The target was a DUF2690 domain-containing protein.

Target sequence: MHTKRWIPGLAATAVLLTGGGTAFADTSTPPTVSTAHATTTAASCNGNNCNGRDPIQAGCSGDAVTQYTLGTSVGTLEHRYSRTCNASWARITNSRAGTWFYVQGCYNSYVQTYNVPPGYNNAYTNMIPGGGPTIRVGDLAGHGPC

Starting minibinder sequence: PPLELLLRLQRLLLQQDNQQLRNLLAAVEAAAAAGGAGAGQQPHQNPAAAAAAGNSPEAIREQRRWILEEMRTNTEEIREIEEELERRRRRQ

The predicted pose of the binder on its target:
Amino acid sequence: MHTKRWIPGLAATAVLLTGGGTAFADTSTPPTVSTAHATTTAASCNGNNCNGRDPIQAGCSGDAVTQYTLGTSVGTLEHRYSRTCNASWARITNSRAGTWFYVQGCYNSYVQTYNVPPGYNNAYTNMIPGGGPTIRVGDLAGHGPC
Amino acid sequence: PPLELLLRLQRLLLQQDNQQLRNLLAAVEAAAAAGGAGAGQQPHQNPAAAAAAGNSPEAIREQRRWILEEMRTNTEEIREIEEELERRRRRQ
Repeated sequence: MHTKRWIPGLAATAVLLTGGGTAFADTSTPPTVSTAHATTTAASCNGNNCNGRDPIQAGCSGDAVTQYTLGTSVGTLEHRYSRTCNASWARITNSRAGTWFYVQGCYNSYVQTYNVPPGYNNAYTNMIPGGGPTIRVGDLAGHGPC
Repeated sequence: PPLELLLRLQRLLLQQDNQQLRNLLAAVEAAAAAGGAGAGQQPHQNPAAAAAAGNSPEAIREQRRWILEEMRTNTEEIREIEEELERRRRRQ
């Protein structure tokens, strides 16, 4: 009778993917440029050799999707995933300078951390390999499930 | 026995969370040993603006303290579960 906290650890997280999808009716679109000449940088890593690399510089951000979003008292975390690179990272928005946040694998030792820089209210970490429900993102106020 | 199964599953999840907290602590300690190298990882331009914030000794101490306290709470809950499982075993 003295187990104070018994949590299966699952559903509590809003695996609600939707980020963007729920928010805006604005169809104005991102401007983009179609471009253009394929403004994408070609992906330069896949899986394990993406570990520790910047997702934009490695060419992984162009096909990234948010696998889930989690609000905490210090920001909005997203688990970002690139299928081409088979790698994940954390992004935080609605935050403040100094906020520490991270991405890590649930069943291995991969971790990347970052702090929101001075003058910014958003940031993202470098990548770890893999995607799906075995990746969690977090900050000092909460984290996704494993 | 469904309750015993649920207690064993909760213990397993707490043990796994402690392992992930140890991995996170190792990353914090590696960043501290490298002199706050996270400053060099600014994904954008403005490296000078990014250099200072996240790698202060105070920030590292706060991160370490938070991780260790989460692990202590998990470990206390694991002990409570183990005590309850042992009480149930003695009744059998």

Every structure and effect on binding described here was computed rather than measured, with each outcome resting on a model's assessment of the interface.

The first candidate, Q42F/A49S/N74G, came out far behind the starting sequence in the prediction. Binder loop residue Gln42 had rested against target Tyr114, whereas phenylalanine only grazed target Asn126. Position 49 in helix 2 stayed peripheral, and position 74 in helix 3 made no lasting contact. The lost tyrosine packing may have mattered, as may placing flexible glycine in a helix.

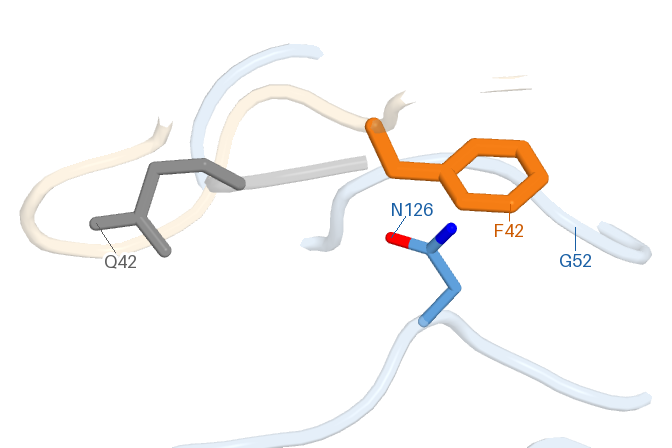
Q42F near target Gly52 and Asn126, with the old binder overlaid on the new pose (old side chain gray, new orange, target residues blue). Throughout, dashed lines are the polar contacts of just the one model drawn; the text counts only contacts that most of the models share.

L14M/L24N, both in helix 1, also scored far below the start. Binder Leu14 had no stable contact, but Leu24 had lain against target Trp100 and Tyr102. The candidate could not be placed reliably, plausibly because polar asparagine was a poor substitute for leucine on that aromatic surface.

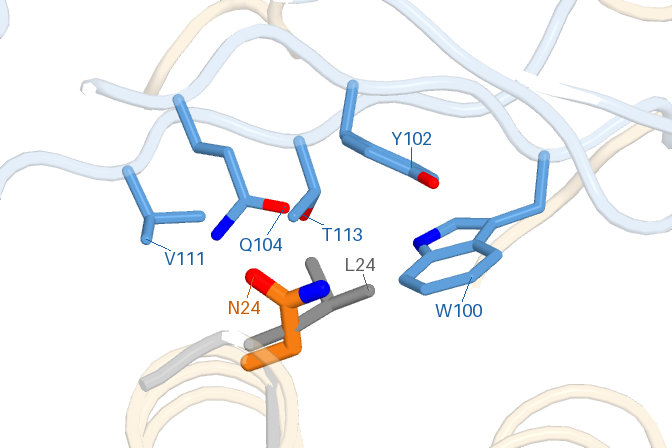
L24N overlaid on the earlier pose, near target Trp100, Tyr102 and Val111.

P43Q/N46Q brought a predicted gain and became the parent sequence. In the binder's loop, Asn46 had hydrogen-bonded to target Tyr120. In a shifted pose, Gln46 packed against target Tyr114, Ala123 and Tyr124 and hydrogen-bonded to the Tyr124 backbone. Binder His44 and Gln45 also gained contacts, while position 43 remained marginal. Longer reach at 46 and release of proline's backbone constraint at 43 could both have helped.

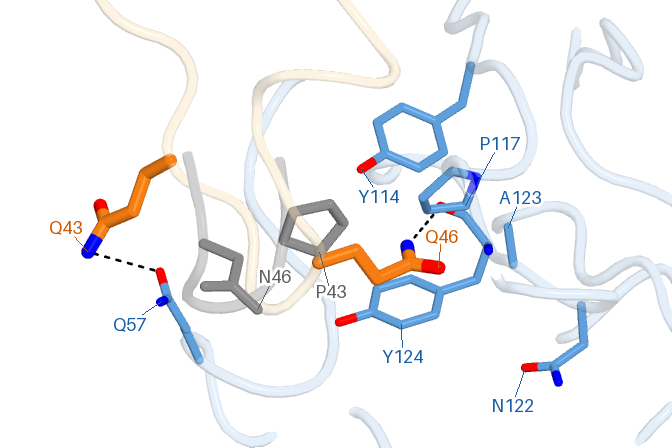
P43Q/N46Q near target Gln57, Tyr114 and Tyr124, with the old binder overlaid on the new pose.

N23R/Q45S/A50V was predicted to bind much worse than the parent sequence. Arg23 in helix 1 preserved the hydrogen bond to the backbone of target Asn108. However, the shorter Ser45 gave up packing against target Asp54 and Gln57, and Val50 in helix 2 lost alanine's contacts with target Tyr114 and Pro117. Binder His44 and Gln46 lost hydrogen bonds too, suggesting a disturbance along the loop.

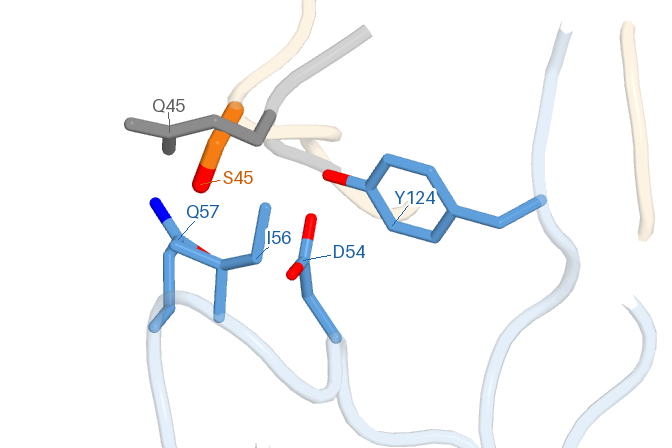
Q45S beside target Asp54, Ile56, Gln57 and Tyr124.

With Q46V/P47K/E77A, the result was a predicted loss. Valine, lacking an amide, dropped the hydrogen bond to target Tyr124, and Ala77 in helix 3 no longer reached target Lys4. Lys47 formed a salt bridge with target Asp54, but the pose moved and binder His44 lost its own bond to that aspartate. The new charge pair apparently could not compensate.

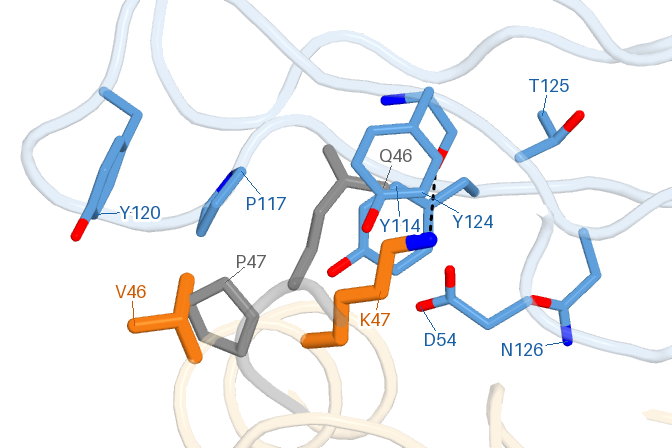
Q46V/P47K near target Asp54, Tyr114 and Tyr120, with the old binder overlaid on the new pose.

Q16H/A48P scored below the parent sequence. In helix 1, histidine kept glutamine's contacts with target Cys106 and Tyr107 and added Cys146, while position 48 in helix 2 stayed clear of the target. The cost may have arisen elsewhere, since contacts with target Asp54, Tyr114 and Leu140 were lost.

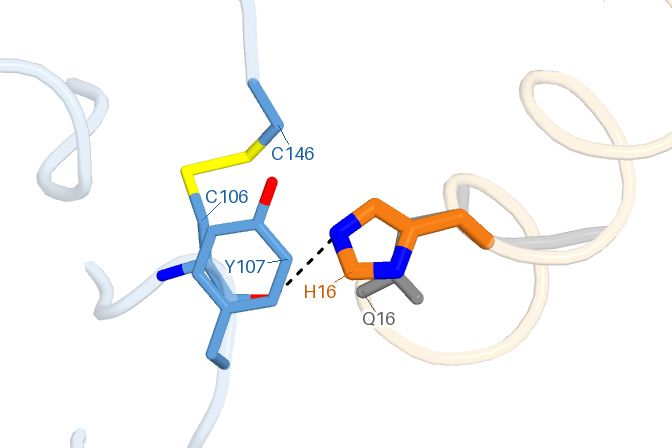
Q16H beside target Cys106, Tyr107 and Cys146.

For Q46W/N74S, the predicted loss was large, and no dependable pose emerged. The changes removed the amides through which binder Gln46 had bonded to target Tyr124 and binder Asn74 to target Lys4. Tryptophan may also have been too bulky for the loop's seat, although no contacts were available to confirm this.

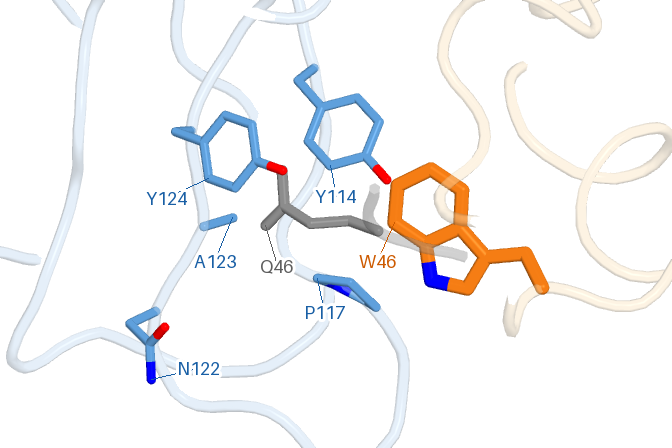
Q46W overlaid on the earlier pose, near target Tyr114, Ala123 and Tyr124.

Q63R/E77D, both in helix 3, scored about level with the parent sequence and was not kept. Arginine lay against target Trp100 as glutamine had. Asp77 exchanged contact with target Lys4 for His2 and Trp6, but these additions near the target's N-terminus brought no evident benefit.

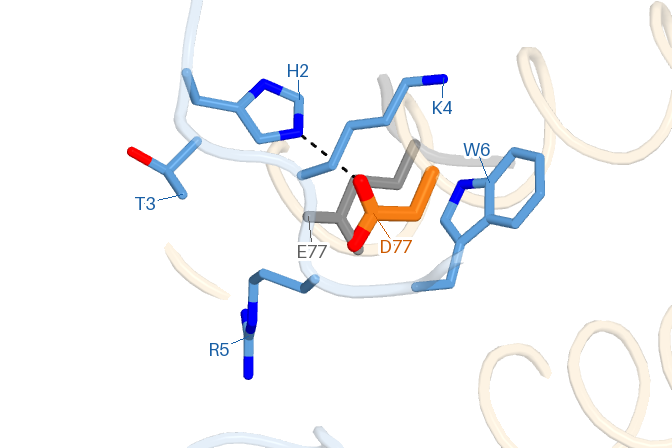
E77D beside target residues His2 through Trp6.

Q20L/A48P/Q63R came out ahead in the prediction and was carried forward. In helix 1, Leu20 surrendered glutamine's hydrogen bond to target Cys106, kept the backbone bond to target Gln104, and packed against Gln104, Cys106 and Arg136. Even polar residues offer carbon-rich stems for a leucine to lean on. Pro48 made no steady contact, and Arg63 stayed on target Trp100. Leu20 was the likeliest contributor, though it was never tested alone.

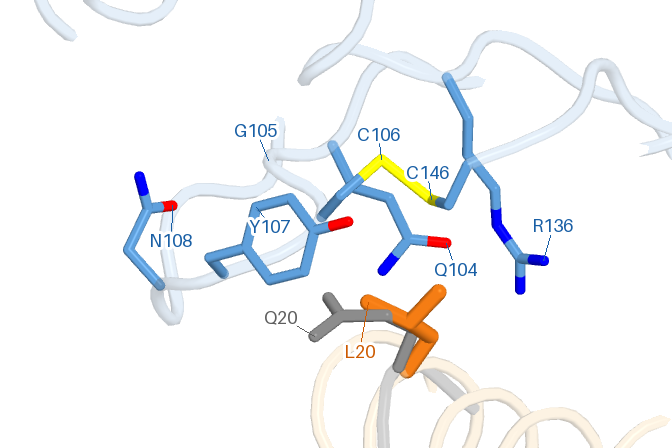
Q20L among target Gln104, Cys106, Arg136 and Cys146.

P47K/R63T/I81M was predicted to destabilize the complex relative to the new parent sequence. Binder Pro47 had nestled against target Pro117 and Tyr120, whereas lysine found no steady partner. The pose shifted, and binder Gln46 came away from target Tyr114 and Tyr124. Thr63 still met target Trp100 and position 81 remained outside the interface, pointing to the loop as the probable cause.

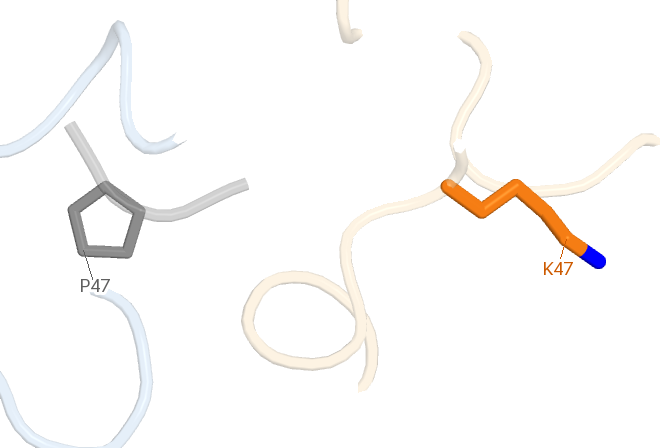
P47K with the old binder overlaid on the new pose and no target residue near enough to draw.

Q16R/T73S left the prediction essentially unchanged, so the parent sequence stood. Arg16 traded a hydrogen bond to the backbone of target Cys106 for packing against Tyr107, perhaps an even exchange. Position 73 in helix 3 had no steady partner in either form.

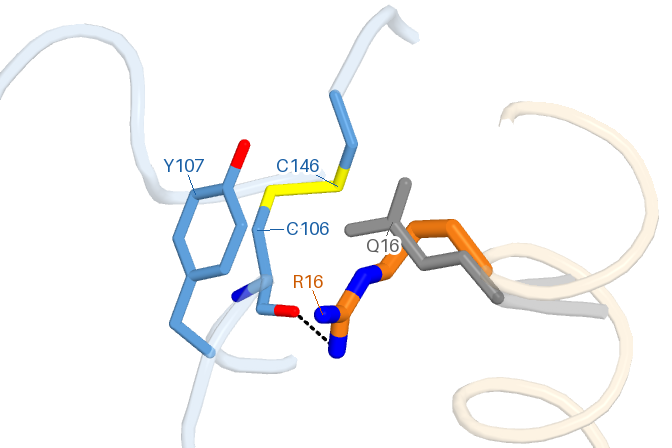
Q16R beside target Cys106, Tyr107 and Cys146.

E77L/E80L produced neither a predicted gain nor a loss and was set aside. In helix 3, Glu77 had only brushed target Thr3 and Arg5, and Glu80 had no lasting contact. Neither leucine engaged the target, so the added hydrophobic surface presumably went unused.

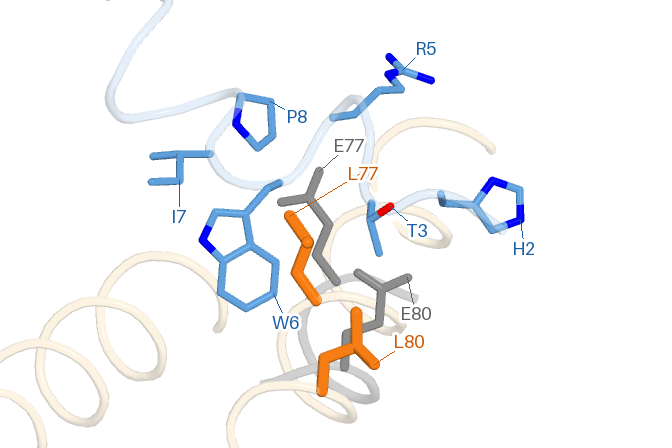
E77L/E80L near target Thr3, Arg5 and Trp6.

Q16H/W66V was predicted to bind better and became the parent sequence. His16 retained the hydrogen bond to the backbone of target Cys106 while adding packing against Cys106 and Tyr107. In helix 3, Val66 lost tryptophan's hydrogen bond to target Leu140 but still packed there, and binder Glu70 gained a hydrogen bond to target His143. Since Q16H had earlier appeared in a losing candidate, the gain may have depended on the smaller Val66 or on the now neighboring Leu20.

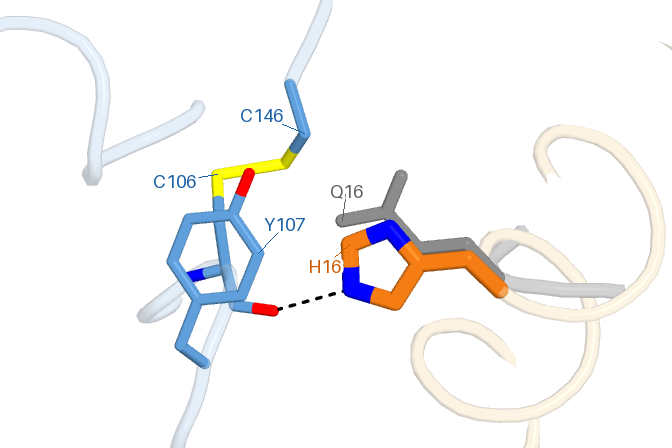
Q16H with target Cys106, Tyr107 and Cys146.

The candidate P47Q/M71I roughly tied with the parent sequence and was not adopted. In a shifted pose, Gln47 kept target Pro117 and exchanged Tyr120 for packing and a hydrogen bond with Tyr114, while binder Gln46 lost target Ala123. These effects may have cancelled. Position 71 in helix 3 stayed uninvolved.

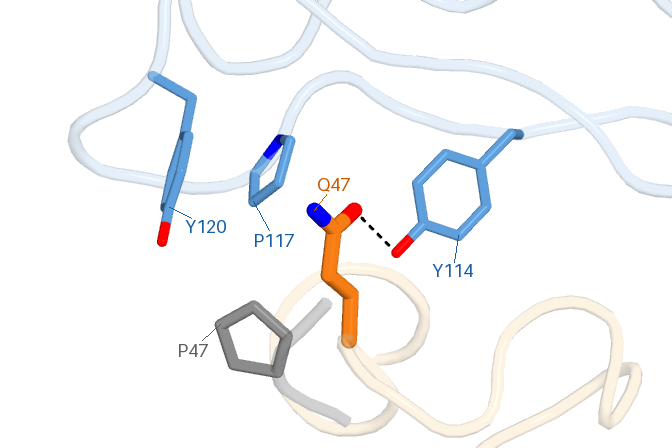
P47Q beside target Tyr114, Pro117 and Tyr120.

A27S/P47F/N74Q made no clear difference to the prediction, and the parent sequence remained. Ser27 in helix 1 touched target Val111 as alanine had, and Gln74 had no steady partner. Phe47 kept proline's contacts and spread onto target Tyr114, Ala123 and Tyr124, but binder Gln46 lost Ala123. The ring may partly have taken over surface that was already covered.

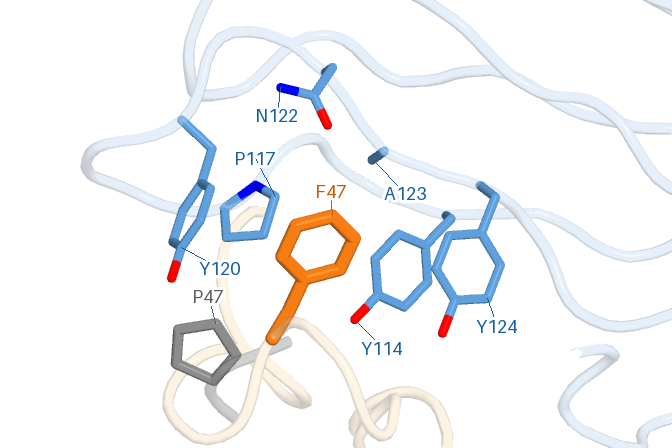
P47F near target Tyr114, Pro117, Tyr120 and Tyr124, with the old binder overlaid on the new pose.

L21Q/G40F/Q46Y fell far behind in the prediction. Positions 21 in helix 1 and 40 in the loop lost only glancing contacts. Tyr46 left target Tyr114 and Pro117 for Tyr120, Asn122 and Tyr124, hydrogen-bonding to Asn122. The pose moved and binder Glu70 lost target His143, suggesting that the large ring was accommodated at the expense of the wider interface.

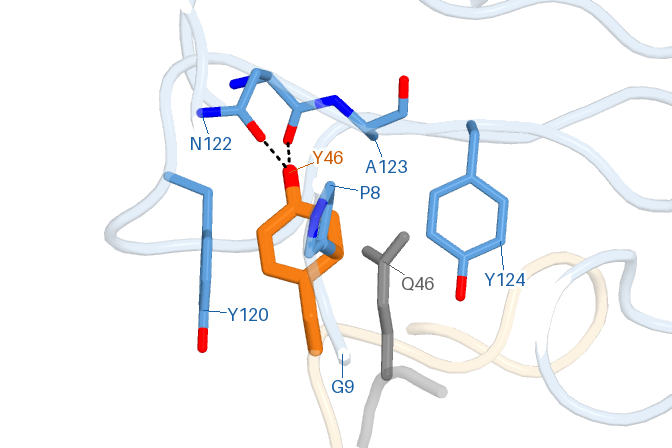
Q46Y near target Tyr120, Asn122 and Tyr124, with the old binder overlaid on the new pose.

The best design overall carried Q16H/Q20L/P43Q/N46Q/A48P/Q63R/W66V. It was predicted to bind far better than the start, with a confidently modelled interface.

Final sequence: PPLELLLRLQRLLLQHDNQLLRNLLAAVEAAAAAGGAGAGQQQHQQPPAAAAAGNSPEAIRERRRVILEEMRTNTEEIREIEEELERRRRRQ

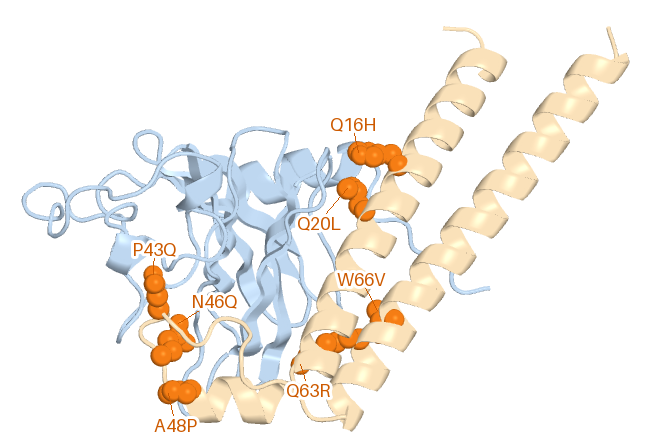
The final complex, with the target pale blue, the binder pale orange and side chains that differ from the start as orange spheres.

The predictions favored a helix 1 that combined hydrophobic packing with polar contacts: leucine at 24 against target Trp100 and Tyr102, leucine at 20 against target Cys106 and Arg136, and, in the final context, histidine at 16 to both pack and hydrogen-bond. A small residue sufficed at 27. Binder Asp17, salt-bridged to target Arg136, and binder Val28, on target Trp100, were never varied.

In the binder's loop, they favored His44, Gln45 and Gln46, polar residues able to pack and hydrogen-bond around target Asp54, Tyr114 and Tyr124. Position 47 accepted proline, glutamine or phenylalanine. In helix 3, glutamine or arginine served at 63 against target Trp100, and valine was enough at 66 against target Leu140, with binder Glu70 reaching target His143.

The changes to avoid, though all were judged in combination, were asparagine at 24, phenylalanine at 42, serine at 45, valine or a large aromatic at 46, and lysine at 47. Changes toward the far end of helix 3 showed no predicted benefit, and new local contacts generally did not pay when established ones were lost elsewhere.